The target is an AsnC family transcriptional regulator from Ahrensia.

Target sequence: MQCVFVQIRCKPGTGYEVADEIAKREIHSELYSTSGDYDLLMKMYLAEDKDIGKFINDHVLDIKGIERTYTTLTFKAF

Starting antibody Fv, with its heavy (HC) and light (LC) chains each numbered sequentially: VH: EVQLVESGGGLVQPGGSLRLSCAASGFTFNDYSYHWVRQAPGKGLEWVGALWLLGSTSYNSNLKSRFTISRDTSKNTVYLQMNSLRAEDTAVYYCARISGYYGGEYKEYWGQGTLVTVSS VL: DIQMTQSPSSLSASVGDRVTITCRASESIKDWLSWYQQKPGKAPKLLIYNADTLQSGVPSRFSGSGSGTDFTLTISSLQPEDFATYYCKQHRNSVNTFGQGTKVEIK

Folding the sequences together gives this model.
């Protein structure tokens, strides 16, 4: 499994609705509200043979209220 | 060990009400979504509804008017309130914990079910 | 609600046979489909999620394929422990839906 972190910026007033939709899609391992330039931080896992960019496009980016995302790949957990 | 234990099933007359419980243990209760799924004797699986991670609920459209899912976090318990029961509601009722990906693996846990019989 | 139609409703097969079960959604569900196995008196067990990804501990003779509306579960070489009822389930929206099930029986 590959582990990735996705930061999500939401339109004003839509953060809880976006988080609720992510939860209903059951794609996250962990989901947090955050301060700063982004509103949510999502930890998720994908099978090693999956295209991360395609997965985010197909399962995340069509959620109403999302303005942008920023994906961080990981290589090793310490 | 992760456990889900349903209870509260039994015999009830048509038009009656019944509340089922799903007691959870072995994990942090508020980190997960919970589903109710039923199966009439000799029939297939039917999704009843879910309590989502943030506390919202969704229902099978045919049951929405009569069934309500709730939780009590102090008791680590999910409830299914069933009103205006009919004979076709006779089924084994399962609760399930859905977590998406946990520890790098997708995992689901199911209880063993509780039987509801709606009969005169 | 999105309707899921499984085919066939039942089948008879011998050990070693290749078995194919199909599931059709009434509208696109992308790849948001799971396959479950259920034996009598037991809760369902997850086999495949995201249409084609095997759950941990599931034998490699099970495979899933499809996207959009048409999905297939394949058992490449049927084993004695595979005689069971199989269900697909969609979760594209906040309302989940099971197919009606496919019973796989010994011939």
């Amino acid at each position: 499994m590959q582990c990735v972190f996705v930061q999500i910026r939401c339109k004003p007033g839509t953060g809880y609705e976006v988080a609720d939709e992510i939860a209903k899609r059951e794609i996250h391992s962990e989901l947090y509200s955050t301060s700063g330039d982004y509103d949510l931080l999502m930890k998720m896992y994908l099978a090693e043979d999956k295209d991360i960019g395609k997965f985010i496009n197909d399962h995340v980016l069509d959620i109403k209220g999302i303005e942008r995302t920023y994906t961080t790949l990981t290589f090793k957990a310490f | 060990e992760v456990q889900l234990v349903e209870s509260g099933g039994g015999l009830v007359q048509p038009g009656g009400s019944l509340r089922l419980s799903c007691a959870a243990s072995g994990f942090t209760f508020n980190d997960y979504s919970y589903h109710w799924v039923r199966q009439a004797p000799g029939k297939g699986l039917e999704w009843v509804g879910a309590l989502w991670l943030l506390g919202s609920t969704s229902y099978n459209s045919n049951l929405k008017s009569r069934f309500t899912i709730s939780r009590d976090t102090s008791k680590n318990t999910v409830y299914l309130q069933m009103n205006s029961l009919r004979a076709e509601d006779t089924a084994v009722y399962y609760c399930a914990r859905i977590s998406g990906y946990y520890g790098g693996e997708y995992k689901e846990y199911w209880g063993q079910g509780t039987l509801v019989t709606v009969s005169s | 609600d999105i309707q899921m139609t499984q085919s066939p409703s039942s089948l008879s097969a011998s050990v070693g046979d290749r078995v194919t079960i199909t599931c059709r959604a009434s509208e696109s569900i992308k790849d948001w489909l799971s396959w479950y196995q259920q034996k009598p008196g037991k809760a369902p067990k997850l086999l495949i999620y995201n249409a084609d990804t095997l759950q941990s501990g599931v034998p490699s003779r099970f495979s899933g394929s499809g996207s959009g509306t048409d999905f297939t579960l394949t058992i490449s070489s049927l084993q004695p422990e595979d005689f069971a009822t199989y269900y697909c389930k969609q979760h594209r929206n906040s309302v989940n839906t099971f197919g009606q099930g496919t019973k796989v029986e010994i011939k």

Every structure and binding effect described here is computed rather than measured.

The first candidate is HC I98->P/LC Y49->I. In the starting design, HC I98 in CDR-H3 grazes target E26, and the framework residue LC Y49 just reaches target M1. The pair ranks worse, so the starting design remains the current lead. The proline packs against target E26, but LC I49 makes no lasting contact, HC Y101 leaves target Y45, and LC R92 approaches the like-charged target R25. Either substitution could have disturbed the way CDR-H3 sits.

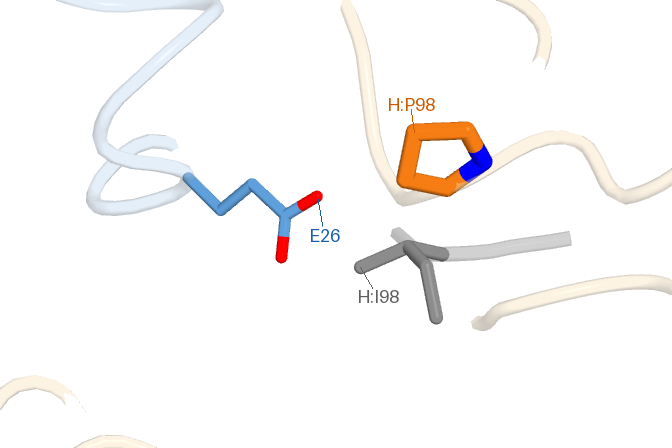
HC I98->P beside target E26, with the old side chain gray, the new one orange and the target blue. In every panel, a dashed line is a polar contact in that particular model; the text counts only contacts that most of the models share.

Next comes HC L53->T/LC K30->Y/LC W32->F. HC L53 in CDR-H2 rests on target A23 and H28. In CDR-L1, LC K30 bonds to the backbone of target D58 and pairs with D62, while LC W32 covers target R25 and H59, hydrogen-bonding to the latter. Predicted binding is essentially unchanged, and the candidate is set aside. Threonine hardly reaches its neighbors, and the new aromatics offer packing without the old polar bonds. Fresh links from HC S33 to target E26 and LC D31 to target K50 may compensate.

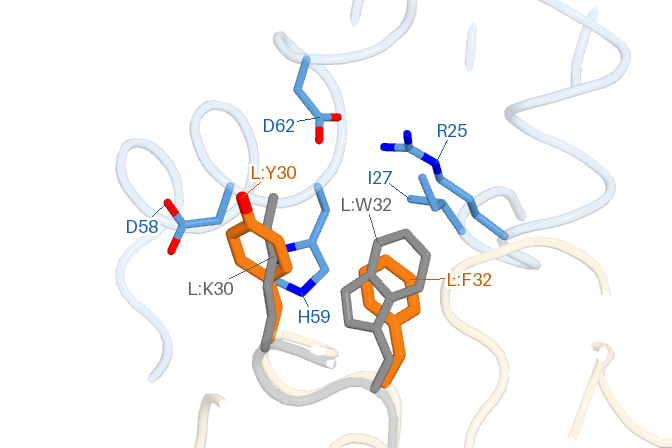
LC K30->Y/LC W32->F among target R25, D58, H59 and D62.

HC W52->Y changes a CDR-H2 residue that lies against target K24 and E26. Predicted affinity is higher, and this becomes the current lead. Tyrosine keeps both contacts, and HC S33 gains a hydrogen bond to target E26. The smaller ring probably covers the same surface while letting the glutamate settle toward the serine.

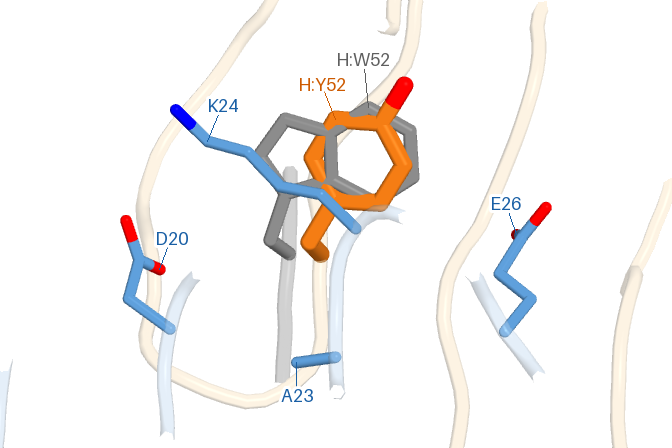
HC W52->Y with target D20, A23, K24 and E26.

HC Y52->V/HC L53->H/HC S56->E alters the CDR-H2 residues that pack against target K24 and E26, rest on A23 and H28, and hydrogen-bond to D20, respectively. It ranks far worse. No reliable binding pose emerges, so there are no new contacts to interpret. Losing the aromatic ring and placing a carboxylate near target D20 are both plausible costs.

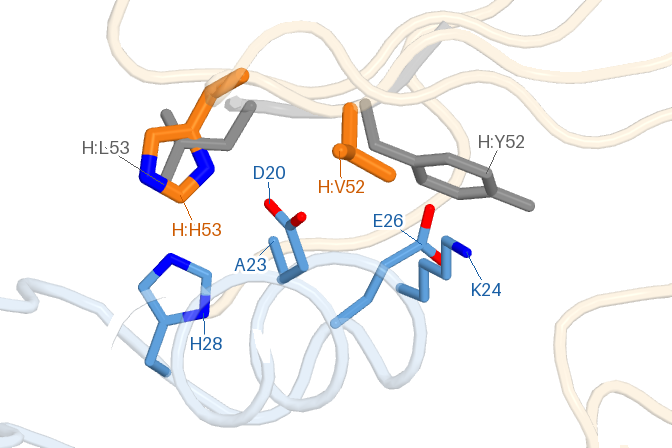
HC Y52->V/HC L53->H with target A23, K24, E26 and H28.

In HC S33->G/HC L54->A/LC D31->P, the original serine bonds to target E26, the leucine covers target A19 and D20, and the aspartate bonds to target H59 while lying near the like-charged D58. Predicted binding is greatly reduced, and the antibody cannot be placed with confidence. The heavy-chain substitutions remove a hydroxyl and a nonpolar surface, and proline may distort CDR-L1, but their effects cannot be separated.

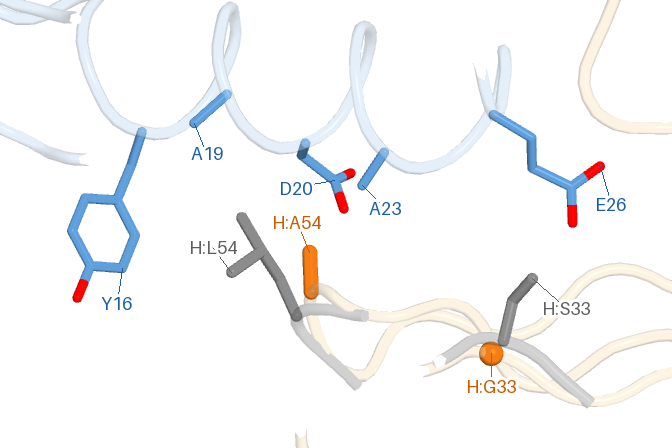
HC S33->G/HC L54->A, overlaid on the earlier design's pose, near target A19, D20 and E26.

The following candidate is HC Y32->I/LC D52->E. HC Y32 in CDR-H1 has no stable contact with the target, whereas LC D52 in CDR-L2 forms a salt bridge with target K50. The pair comes out ahead in the prediction, and both substitutions enter the current lead. Isoleucine packs against target E26 and H28, suggesting that a branched aliphatic group fits where the ring did not engage. LC E52 only brushes target K50, whose salt bridge passes to LC D31. These gains apparently outweigh HC Y101 losing target M1, S29 and Y45.

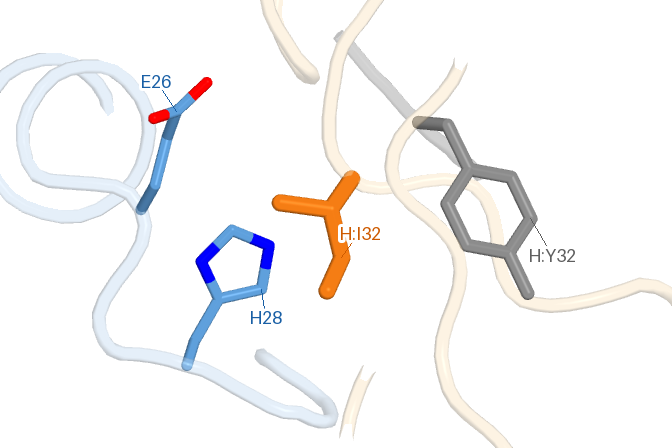
HC Y32->I next to target E26 and H28.

HC Y52->R/LC S94->N replaces the tyrosine now lying on target A23, K24 and E26, along with a CDR-L3 serine that touches target K24. The predicted effect is strongly negative. Both new residues contact target K24, but arginine gives up A23 and E26. HC S33 also stops packing against target E26, and HC L53 leaves target H28. A flexible cation beside a lysine is probably a poor stand-in for a flat ring.

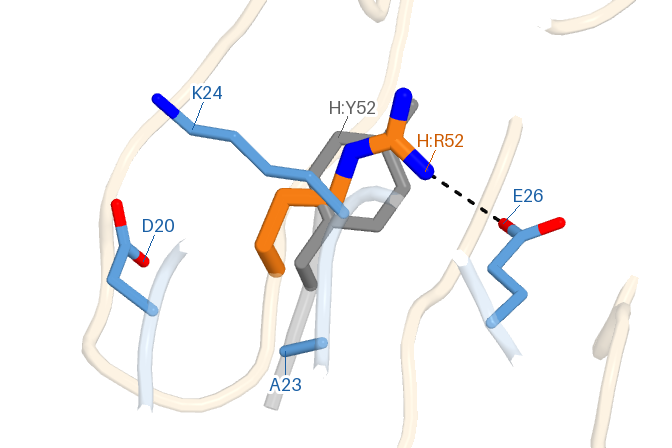
HC Y52->R among target D20, A23, K24 and E26.

HC Y52->D/HC L54->W/HC G104->W changes the same tyrosine, the leucine on target A19 and D20, and a CDR-H3 glycine that skims target Y45. This candidate falls far behind in the prediction and yields no trustworthy pose. Aspartate may be repelled by target E26, and the tryptophans may be too bulky for their sites.

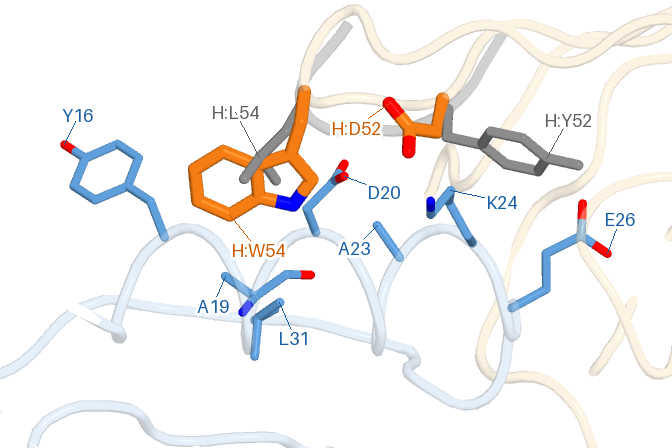
HC Y52->D/HC L54->W, superimposed on the earlier design's pose, with target A19, D20, K24 and E26.

With HC S33->H/HC L54->N/LC S94->Q, the residues replaced are those contacting target E26, A19 and D20, and K24, respectively. Predicted affinity is much lower. Histidine packs against target A23 and E26 without the serine's hydrogen bond, asparagine trades packing for a bond to target D20, and glutamine stays on target K24. HC L53 loses target A23 and H28, perhaps because the histidine crowds that patch.

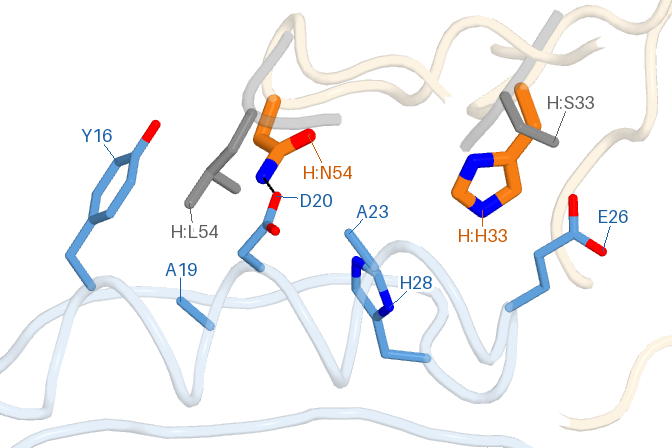
HC S33->H/HC L54->N near target A19, D20, A23 and E26.

HC L54->F/LC E52->D enlarges the leucine over target A19 and D20 and returns the glutamate at the edge of target K50 to aspartate. It ranks worse than the current lead. The salt bridge from LC D52 returns, and phenylalanine reaches target A19, A23 and L31. However, HC Y52 and HC L53 both lose target A23, and LC S94 loses target K24. The ring seems to gain its contacts at its neighbors' expense.

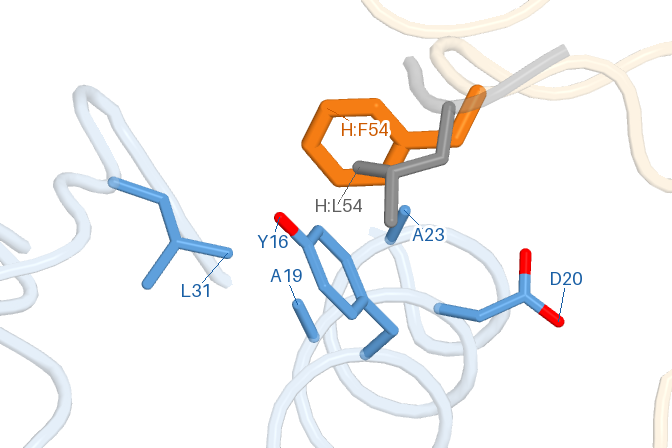
HC L54->F with target A19, D20, A23 and L31.

HC G103->P acts alone on a CDR-H3 glycine in faint contact with target Y45. The predicted effect is about neutral, and the current lead is kept. Proline touches that tyrosine just as lightly, while HC L53 slips off target A23. The loop appears to tolerate a stiffer backbone without profiting from it in this setting.

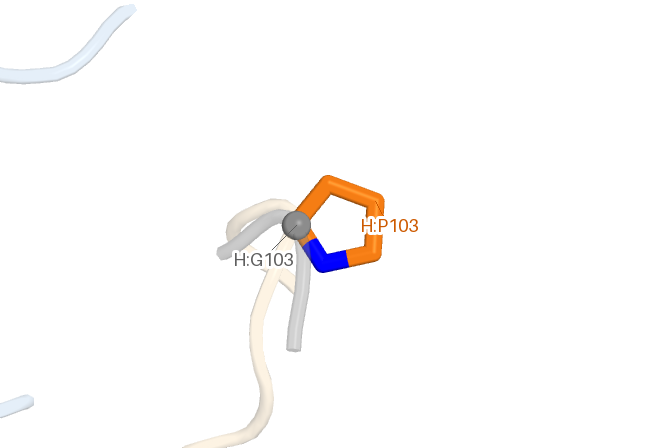
HC G103->P, with no target residue close enough to be drawn.

Another single substitution, HC H35->N, replaces a CDR-H1 histidine that hydrogen-bonds to target E26. Predicted binding is sharply reduced. Asparagine scarcely reaches the glutamate, and HC L53 loses target A23. Although asparagine can donate hydrogen bonds, it is probably too short to do so here. With no accompanying substitution, this is direct evidence that the position matters in the model.

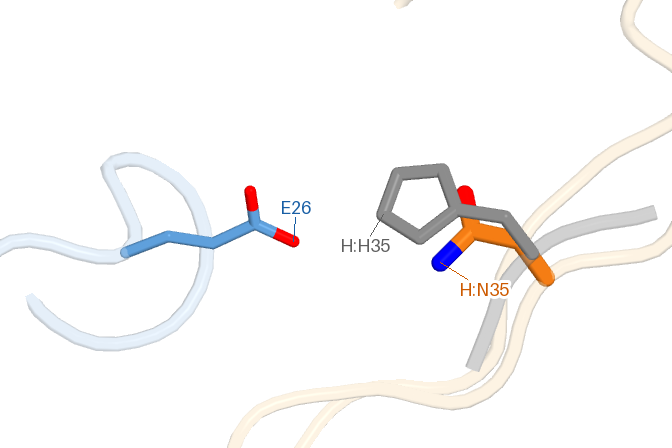
HC H35->N beside target E26.

In HC L53->Y/HC S56->N/HC E105->V, the leucine starts on target A23, H28 and L31, the serine bonds to target D20, and the CDR-H3 glutamate has no regular target partner. The combination ranks far worse. In a shifted pose, tyrosine bonds to target H28 but loses L31, asparagine rests on target D20 and K24 without the old hydrogen bond, and valine remains uninvolved. The larger CDR-H2 side chains may push the antibody out of register.

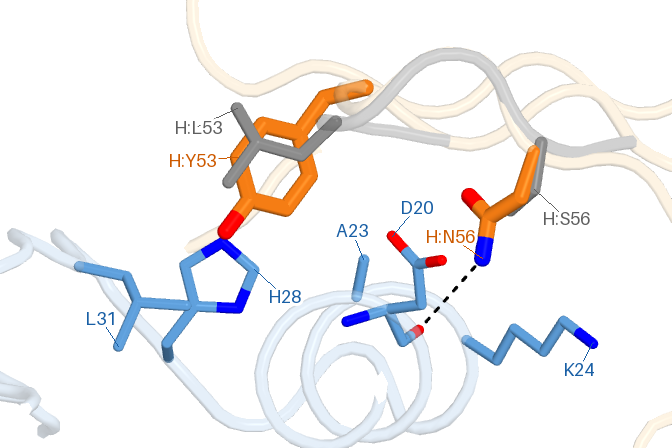
HC L53->Y/HC S56->N among target D20, A23, K24 and H28.

HC S33->T/LC D31->S changes the serine that bonds to and packs against target E26, and the aspartate that links target K50 and H59. Predicted affinity is far lower. The pose moves, threonine only grazes target A23 and E26, and HC Y52 loses both. LC S31 holds target H59 through packing and a backbone hydrogen bond, but cannot form the salt bridge. The extra methyl group, the missing charge or both could be responsible.

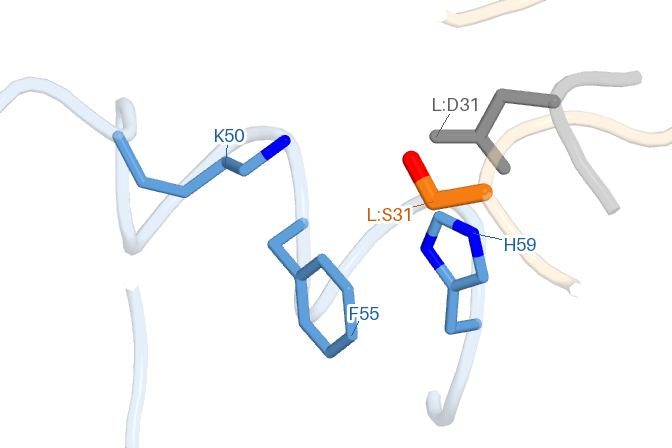
LC D31->S with target K50, F55 and H59.

HC H35->Y/HC L53->F puts larger side chains in place of the histidine bonded to target E26 and the leucine on target A23, H28 and L31. The predicted effect is negative. Tyrosine preserves the hydrogen bond, but the pose shifts and both HC S33 and HC Y52 lose target E26. Phenylalanine keeps target A23 and H28. Retaining one bond to the glutamate seems insufficient when the surrounding fit changes.

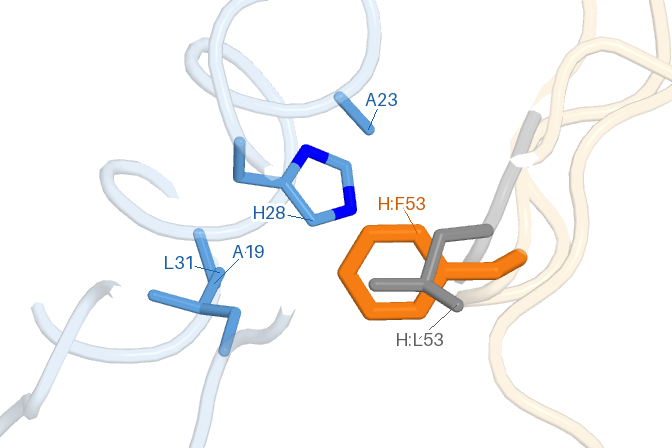
HC L53->F near target A19, A23, H28 and L31.

HC L53->Q/HC G103->P/LC Y49->D replaces that same leucine, the glycine skimming target Y45, and the framework tyrosine at the fringe of target M1. Predicted binding is improved, and all three join the current lead. Glutamine hydrogen-bonds to target H28, plausibly offering a polar partner without a ring's bulk. Proline now packs against target M1 and Y45, HC Y101 regains target M1 and S29, and HC Y102 gains target S29. LC D49 has no persistent contact. Since the proline alone was neutral, the closer CDR-H3 fit probably depends on one or both of its companions.

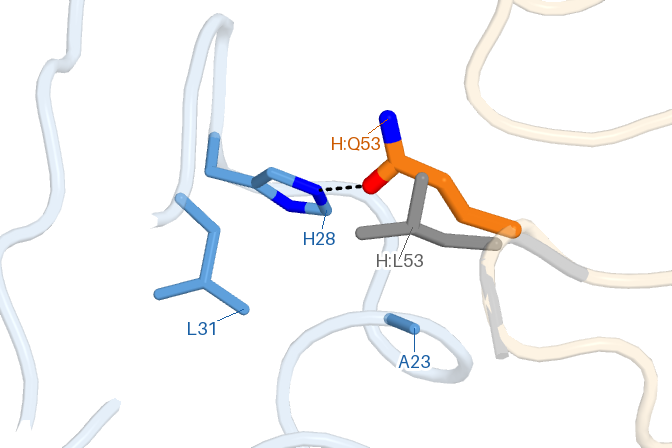
HC L53->Q with target A23, H28 and L31.

HC I98->F/HC Y102->N/HC P103->Y lies wholly in CDR-H3. The isoleucine touches target E26, the tyrosine covers target S29, E30 and Y45 and bonds to E30, and the proline rests on target M1 and Y45. The candidate comes out behind in the prediction. All three replacements make only glancing contacts, and HC I32 loses target E26 and H28. The new rings apparently cannot replace the packing and hydrogen bonding that were removed.

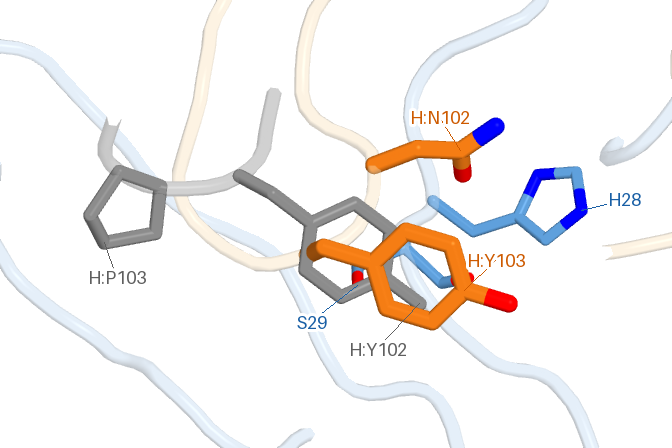
HC Y102->N/HC P103->Y near target H28 and S29, with the earlier antibody overlaid on the new pose.

HC I32->L/HC S56->D changes the isoleucine on target E26 and H28 and the serine bonded to target D20. Predicted affinity is lower. Leucine keeps the same partners. Aspartate forms a salt bridge with target K24 but also presses against the negatively charged target D20, so trading a hydrogen bond for repulsion is the likelier cause.

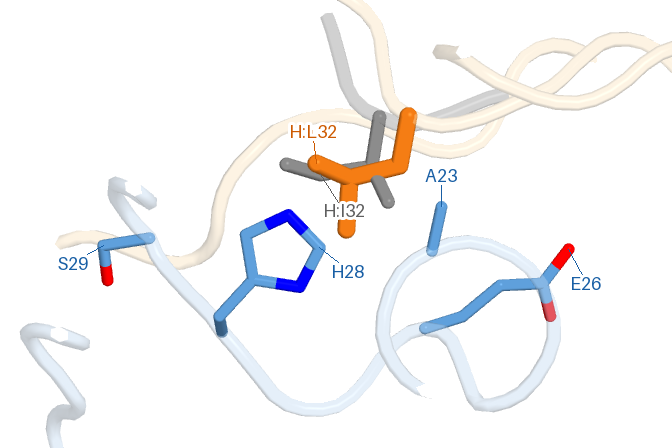
HC I32->L among target A23, E26, H28 and S29.

The best design overall carries HC Y32->I/HC W52->Y/HC L53->Q/HC G103->P/LC Y49->D/LC D52->E. It ranks far better than the starting antibody, and its interface is predicted with confidence.

Final sequence: VH: EVQLVESGGGLVQPGGSLRLSCAASGFTFNDISYHWVRQAPGKGLEWVGALYQLGSTSYNSNLKSRFTISRDTSKNTVYLQMNSLRAEDTAVYYCARISGYYPGEYKEYWGQGTLVTVSS VL: DIQMTQSPSSLSASVGDRVTITCRASESIKDWLSWYQQKPGKAPKLLIDNAETLQSGVPSRFSGSGSGTDFTLTISSLQPEDFATYYCKQHRNSVNTFGQGTKVEIK

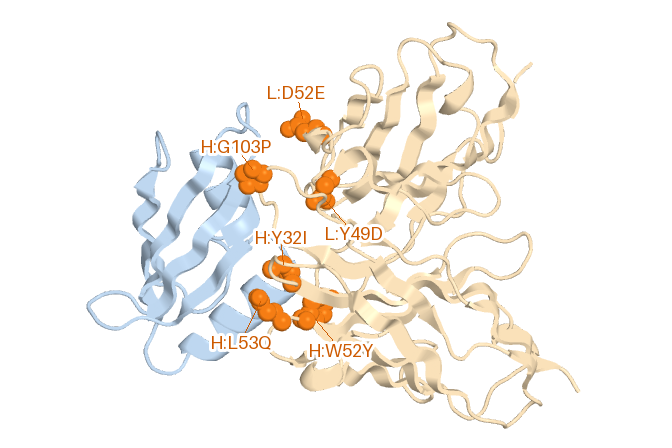
The final complex, with the target pale blue, the antibody pale orange and the side chains that differ from the start as orange spheres.

Against this target, the predictions favor a binder that closely surrounds target E26. That means hydrogen bonds from a small serine at HC 33 and a histidine at HC 35, aliphatic packing from HC I32 and HC I98, and an aromatic ring at HC 52, preferably tyrosine. Nearby, they favor glutamine at HC 53 to bond with target H28, leucine at HC 54 over the helical target residues A19 and D20, and a small neutral donor at HC 56 for target D20.

In CDR-H3, the preferred arrangement spreads HC Y101, HC Y102 and HC P103 over target M1, S29, E30 and Y45. The light chain supplies a positive charge at LC 30 for target D62, an aspartate at LC 31 for target H59, an aromatic face at LC 32 for target R25 and H59, and a serine at LC 94 against target K24.

The predictions disfavor shortening HC H35 to asparagine. On the less certain evidence of combined substitutions, they also disfavor replacing HC S33, removing the ring at HC 52 or HC 102, putting rings at HC 53 or HC 54, and placing an acid at HC 56. A new contact tends not to pay when it loosens the fit around target A23, E26 and H28.